# Mutations in a minibinder against a Paenibacillus leucine-rich repeat protein

The surface covered by the binder is a series of neighbouring loops on a leucine-rich repeat domain-containing protein from Paenibacillus. These loops present aromatic rings interspersed with polar and charged side chains. All structures and effects described here are computed, and none rests on a binding measurement.

Target sequence: MDITHAFTDERFRQYVLEHFCNQRDHIQESDIQEVTSLQITSQDVRSLSGIEYFRDLEELDCGYNQITYVDLGRNDKLRILHCKENQILSLDLSSNTELERLDCSFNRLRQLDLSHNPKLIHLECHWNMLSQLDLDKQVQLEELGCSYNALFSLELHHNTLLKQLNCASNYLTSVDLTKCTD

Starting binder, 74 residues: MEPKANFHRSPQGVYVQAQEVPTNENEQYGPPGPVLLKPDEDPDETIDEFAEDLGLSDEDAEIIKEEHRKFVAQ

Folding the sequences together gives this model.
């Protein structure tokens, strides 16, 4: 089925045509439905409309673009998301239950809901506007970077596997790490 | 007062973030940010808009511009 119309961003559409469509001038669903990894960095992309057709996608790197919103509700196999240095205002990860690695640093996030992402091992969310960060479900978390936010507290009681932490440049007075080596 | 801003170099330009404590009432915010100072745009103009959005004084905006110039010169 021709799905070219779903790719409304010219830069993203041209990238898909060039890399997956065997020199055709149109995108067929069969060209991309089995793609597991997509790297589209530094391409002046503003929208990933069409990403919903990458049903087998396990890794997405869309960093260094101008994205304000991304809909990953159909990408339920996603394990690695790098969306660093965009302009994302909110990030809905409720369908991405297999997510293991997230880098959403340098965006405009005021909240980050990770209640559906218990498999996270690595989280980088530096340089956002987060005032709270709930990590109660991230019991497998080994690396956390959350510097340059507006956090007043950071509770790590359930993050017993945490090995690396950078929470500098927030409004924290203390961080309790007594459970992190049990 | 410590209007001070944080700066970060990136392939896309320089990010700036003002240091303010976010308020907790009625979604009042600390500064919008981070904001990207693109290399093909006038950074002083972007800083003026950034400062205006935050309600910072003209004096604070000039301090942030000078901090940016010092950061770039490093």
């Amino acid at each position: 089925m021709d799905i070219t119309h779903a790719f409304t961003d010219e830069r993203f559409r041209q990238y898909v045509l060039e890399h997956f469509c065997n020199q055709r001038d149109h995108i067929q669903e069969s060209d991309i439905q089995e793609v597991t990894s997509l790297q589209i960095t530094s391409q002046d992309v503003r929208s990933l409309s069409g990403i919903e057709y990458f049903r087998d996608l396990e890794e997405l790197d869309c960093g260094y673009n101008q994205i304000t919103y991304v809909d990953l509700g159909r990408n339920d196999k996603l394990r690695i998301l790098h969306c660093k240095e965009n302009q994302i205002l909110s990030l809905d990860l409720s369908s991405n239950t297999e997510l293991e690695r997230l880098d959403c640093s340098f965006n405009r996030l005021r909240q980050l809901d990770l209640s559906h992402n218990p498999k996270l091992i690595h989280l980088e969310c530096h340089w956002n506007m987060l005032s709270q960060l709930d990590l109660d479900k991230q019991v497998q978390l080994e690396e956390l970077g959350c510097s340059y936010n507006a956090l007043f507290s950071l509770e790590l009681h359930h993050n017993t596997l945490l090995k690396q932490l950078n929470c500098a440049s927030n409004y924290l007075t203390s961080v309790d790490l007594t459970k992190c080596t049990d | 007062m410590e209007p001070k801003a944080n700066f970060h170099r990136s392939p896309q330009g320089v990010y700036v973030q003002a240091q303010e404590v976010p308020t907790n009432e009625n979604e009042q915010y600390g500064p919008p940010g981070p904001v990207l100072l693109k290399p093909d745009e006038d950074p002083d103009e972007t800083i003026d808009e950034f400062a205006e959005d935050l309600g910072l004084s003209d004096e604070d905006a000039e301090i942030i511009k000078e901090e940016h110039r010092k950061f770039v010169a490093q």

The binder initially lays its strands across target F106, W127 and Y148. One loop reaches target Y64 and E85, and another reaches F152 and Y171. Each step is compared with the parent sequence, meaning the best design up to that point.

## The strands and their periphery

Step 1 introduces V16L/P34K, and predicted affinity decreases sharply. In the parent sequence, binder P34 on the third strand rests against target F106 and W127, while V16 on the second only grazes W127. The variant cannot be placed reliably on the target. A lysine near target R108 could be repelled, but the larger leucine may also contribute.

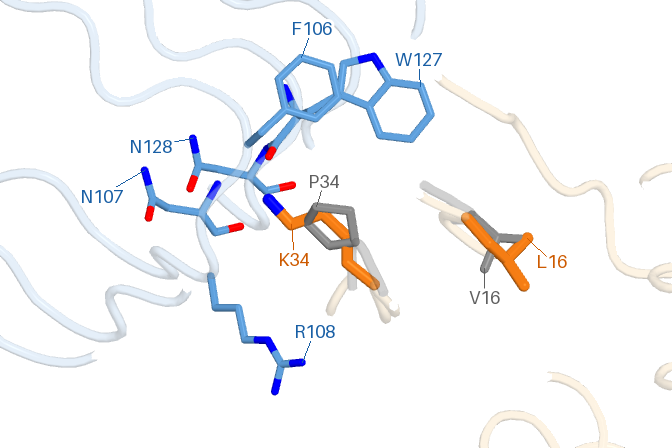
V16L/P34K laid onto the earlier pose near target F106, R108 and W127, with old side chains gray, new ones orange and target residues blue. In every panel, a dashed line is a polar contact in that particular model; the text counts only contacts that most of the models share.

Step 2, V72L, leaves predicted affinity essentially unchanged. This position in the binder's second helix makes no lasting target contact as either valine or leucine, consistent with a conservative exchange away from the interface.

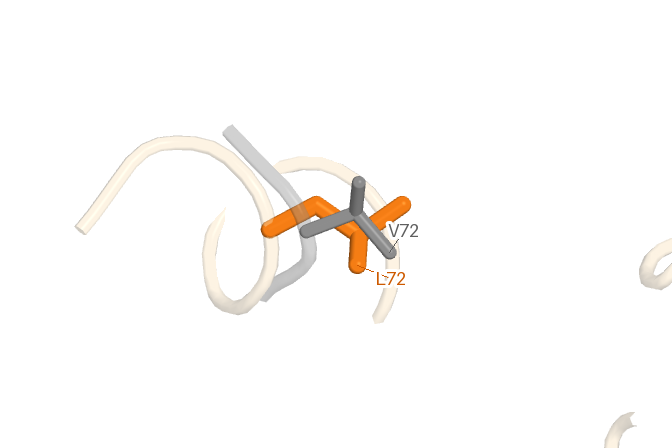
V72L, with no target residue near enough to be drawn.

With G33L in step 3, predicted affinity decreases. Binder G33, on the third strand, only brushes target N107, R108 and M129, whereas leucine lies against R108 and M129. The added contact does not explain the loss. Possibly the strand needs the backbone freedom or small size of glycine.

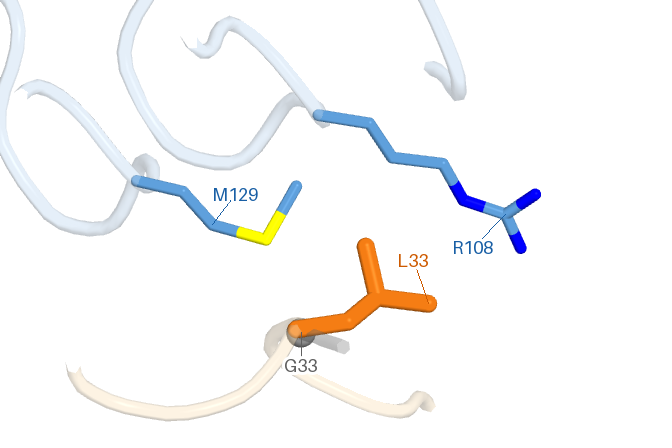
G33L beside target R108 and M129.

Step 4 makes P22S, with little effect on predicted affinity. The binder's loop proline leans on target F152 and Y171. Serine gives up those contacts, while binder P31 settles against target M129. Either the proline contributes little or the new contact compensates, and P22 stays in the parent sequence.

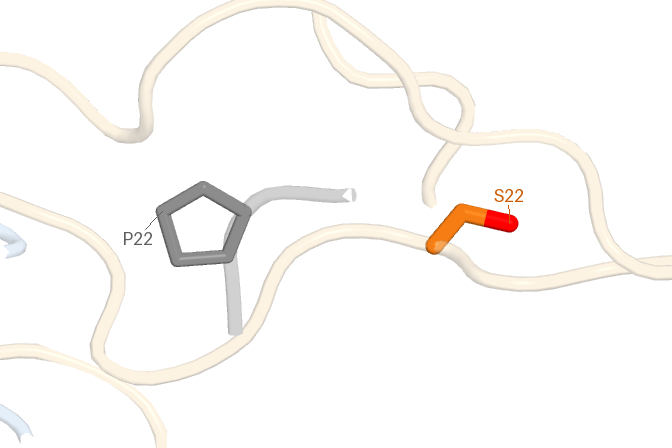
P22S, with the old binder laid onto the new pose and no target residue close enough to draw.

## The first loop and second strand

Step 5 combines Q12T/Y15M and produces a large decrease in predicted affinity. Binder Q12, in the first loop, lies against target Y64 and hydrogen-bonds to the E85 backbone. Y15, on the second strand, contacts target E85, F106 and W127. No dependable arrangement emerges for the variant. Threonine lacks glutamine's reach and methionine lacks a flat ring, so either change could matter.

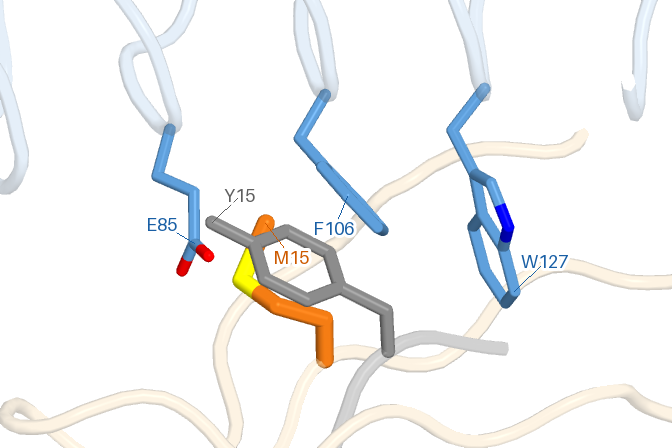
Y15M with target E85, F106 and W127.

For Q12N/P22W in step 6, predicted affinity decreases. Binder N12 retains only a glancing contact with target Y64 and loses the hydrogen bond to the E85 backbone, plausibly because it is one methylene shorter. W22 makes no persistent contact in place of the proline's with F152 and Y171. The effects cannot be separated.

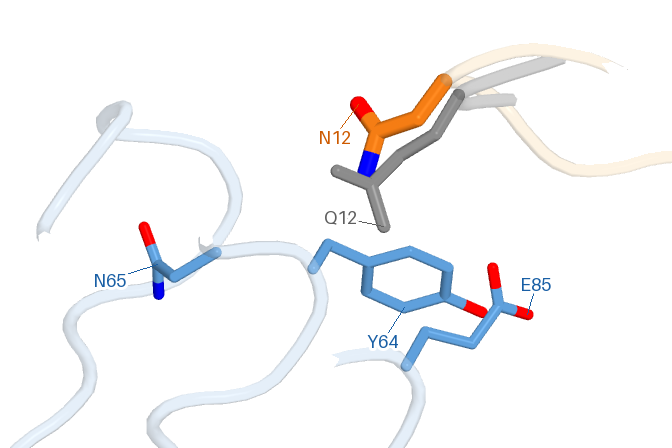
Q12N near target Y64, N65 and E85.

Step 7, Q12I/E20L, also decreases predicted affinity, and the variant's position on the target is uncertain. Isoleucine cannot supply the side-chain hydrogen bond of binder Q12. E20, on the second strand, bonds to target Y171 through its backbone, which leucine could in principle still do. This points tentatively to position 12.

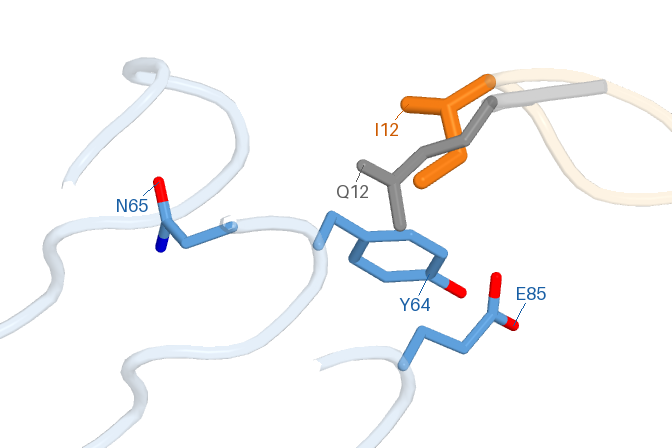
The Q12I mutation alongside target Y64, N65 and E85.

Step 8 pairs Q17D/E20Y, giving a decrease in predicted affinity. Binder Q17, on the second strand, rests on target W127 and hydrogen-bonds to the backbones of N128 and Y148. Aspartate keeps only the W127 contact, perhaps because it is shorter and cannot donate a hydrogen bond when charged. Y20 merely skims target Y171 without the earlier backbone bond, so both positions lose interactions.

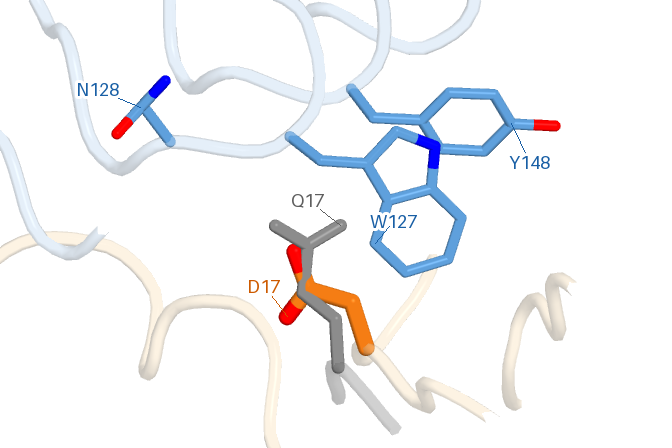
Q17D with target W127, N128 and Y148.

## The third and first strands

In step 9, P34I/H68Y increases predicted affinity and becomes the parent sequence. Where binder P34 meets target F106 and W127, isoleucine contacts R108, N128 and M129. Binder Q19 gains hydrogen bonds to the backbones of target N149 and S169, and P31 meets R110.

Isoleucine is branched, hydrophobic and well suited to a strand, which may help it fit beside the target methionine. Position 68, in the second helix, stays clear of the target before and after. I34 is thus the likelier contributor, although neither mutation is tested alone.

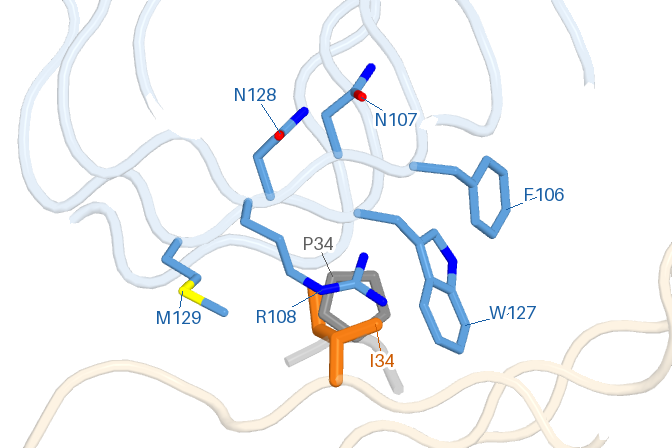
P34I among target F106, R108, W127, N128 and M129.

Step 10 introduces N6R/Q12E, and predicted affinity decreases steeply. In the parent sequence, binder N6 on the first strand sits against target W127 and Y148, and Q12 touches Y64 and bonds to both the backbone and side chain of E85. The variant has no trustworthy placement. Glutamate would bring a negative charge next to E85, and arginine may crowd the aromatic pair.

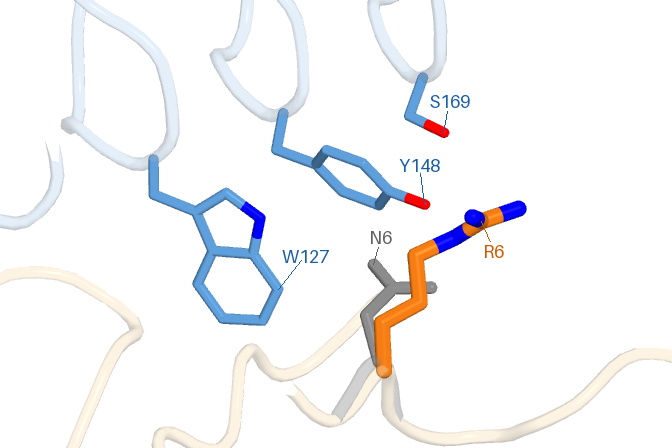
N6R laid onto the earlier pose, with target W127, Y148 and S169.

With P3I in step 11, predicted affinity increases, and the mutation is carried forward alongside P34I/H68Y. Neither residue at this first-strand position holds a target contact, so the effect appears indirect. Replacing proline restores a backbone NH and may make the strand more regular.

Elsewhere, binder Q17 regains its hydrogen bond to the target N128 backbone. Q19 trades its bonds with N149 and S169 for close contact and a hydrogen bond with Y171, while E20 loses its backbone bond to that tyrosine.

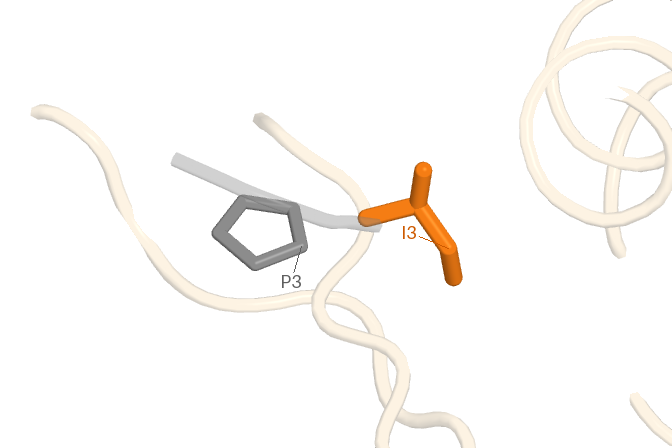
P3I, with the old binder laid onto the new pose and no target residue within drawing range.

## The contacts around target E85 and R110

Step 12 tests S10N alone, and the decrease in predicted affinity is large. Binder S10, on the first strand, hydrogen-bonds to target E85. Asparagine keeps a bond and presses against E85, but binder P11 loses contact with Y64 and Q12 loses its bond to the E85 backbone.

New bonds form from binder Q12 and Y15 to the backbones of target Y64 and N86, respectively, and binder K38 approaches the like-charged target R46. The larger side chain seems to push the loop out of place, at a cost the new bonds do not repay.

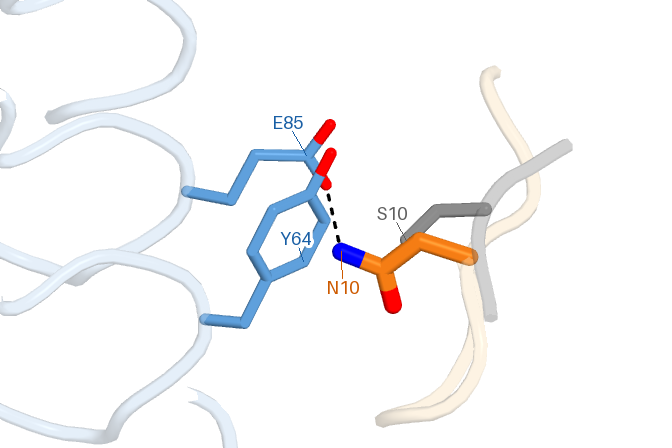
S10N beside target Y64 and E85.

K4I/Q12S, in step 13, decreases predicted affinity. Binder K4 on the first strand only brushes target Y171, and isoleucine makes no sustained contact. S12 has just a faint contact with target Y64 and E85, without glutamine's backbone hydrogen bond. Insufficient reach at position 12 is a reasonable explanation, though K4I may share the cost.

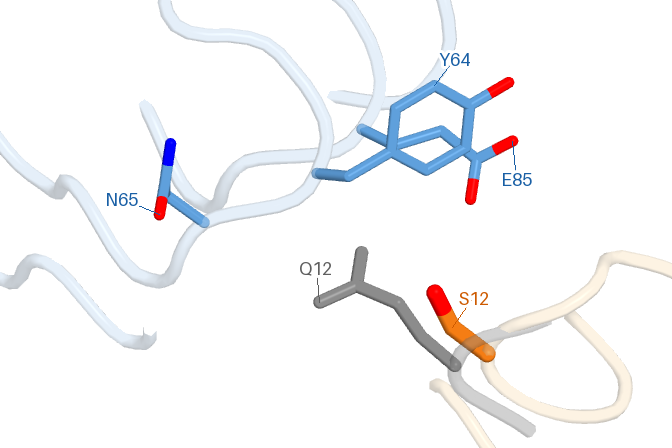
Q12S near target Y64, N65 and E85.

Step 14 makes Q17Y/P32D, and predicted affinity decreases greatly. Binder Y17 still meets target W127, but loses glutamine's contact with Y148 and its bonds to the N128 and Y148 backbones. In the loop before the third strand, D32 preserves the proline's backbone bond to target R110 and contact with M129, and adds a salt bridge to R110. Any benefit from that charge pair appears outweighed, probably by the losses at position 17.

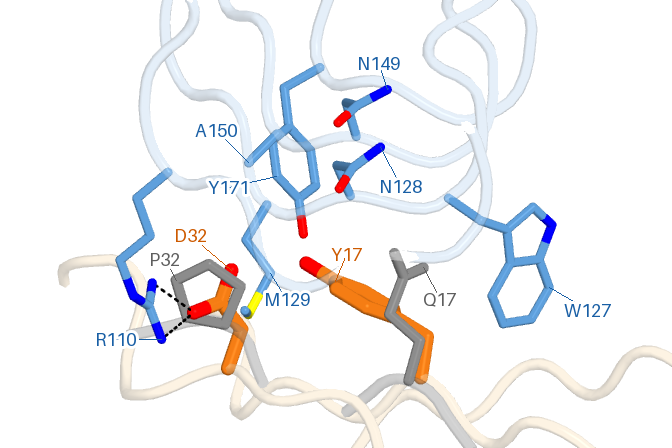
Q17Y/P32D with target R110, W127, N128 and M129.

Under S10H in step 15, predicted affinity again decreases sharply. The parent serine hydrogen-bonds to target E85, whereas the histidine variant cannot be positioned with confidence. Histidine and asparagine can both donate hydrogen bonds, so their shared outcome suggests that this site has little room beyond a serine.

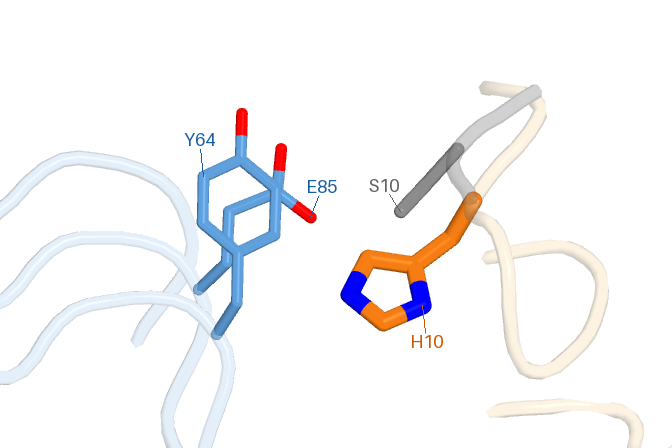
S10H with target Y64 and E85.

Step 16, P32G, has no appreciable effect on predicted affinity, and the parent sequence is retained. Glycine keeps the backbone hydrogen bond to target R110 but loses the proline's contact with M129, which binder Q17 now touches. The proline ring appears dispensable for this bond.

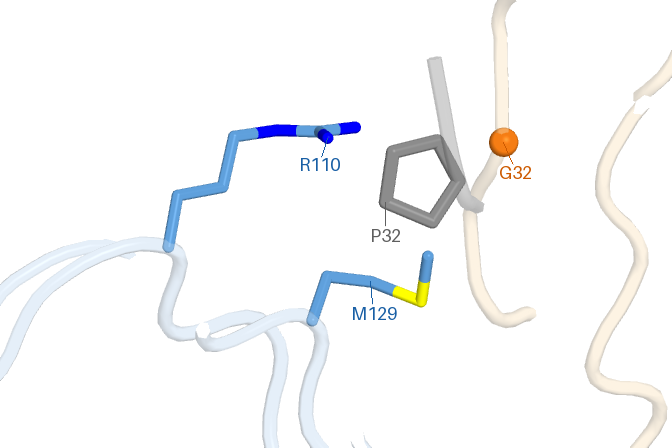
P32G beside target R110 and M129.

## The complete interface

The best design overall comes from step 11 and carries P3I/P34I/H68Y. Its predicted affinity is much higher than that of the starting binder, and its interface is modelled with confidence.

Final sequence: MEIKANFHRSPQGVYVQAQEVPTNENEQYGPPGIVLLKPDEDPDETIDEFAEDLGLSDEDAEIIKEEYRKFVAQ

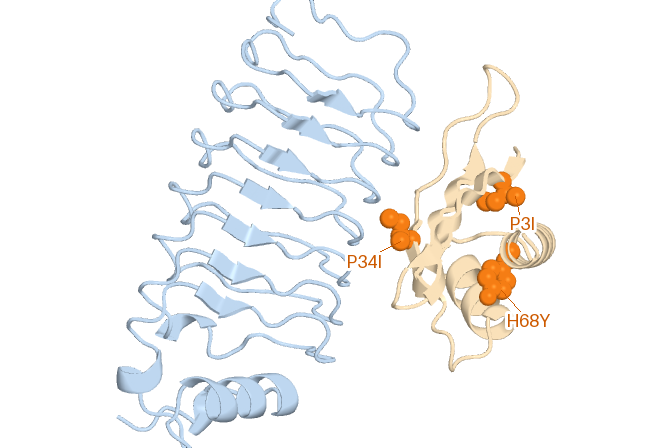
The final complex, with the target pale blue, the binder pale orange and side chains that differ from the start as orange spheres.

The predictions favor a binder that covers the target's aromatic centre, F106, W127 and Y148, with N6, H8 and the flat ring of Y15. They also favor a long, neutral amide at position 17, able to reach the N128 and Y148 backbones. At the far edge, binder Q19 and Y29 engage target Y171, and Y29 also meets F152.

Near target Y64 and E85, the preferred arrangement is a small hydrogen-bond donor at binder position 10, followed by P11 and Q12. The evidence for serine is direct, whereas Q12, Y15 and Q17 are only changed in paired mutations.

On the opposite flank, the models favor a binder backbone bond from position 32 to target R110, glycine at 33, and a branched hydrophobic residue at 34, which ends up against W127, N128 and M129. Isoleucine is also favored over proline at position 3, outside the interface.

The predictions argue against enlarging binder positions 10 or 33 and, less certainly, against shortening or charging the glutamines at 12 and 17, a ring at 17, or a positive charge at 6 or 34. In these models, an extra contact or salt bridge offers no gain when it comes with the loss of existing hydrogen bonds to the target backbone at binder positions 12 or 17.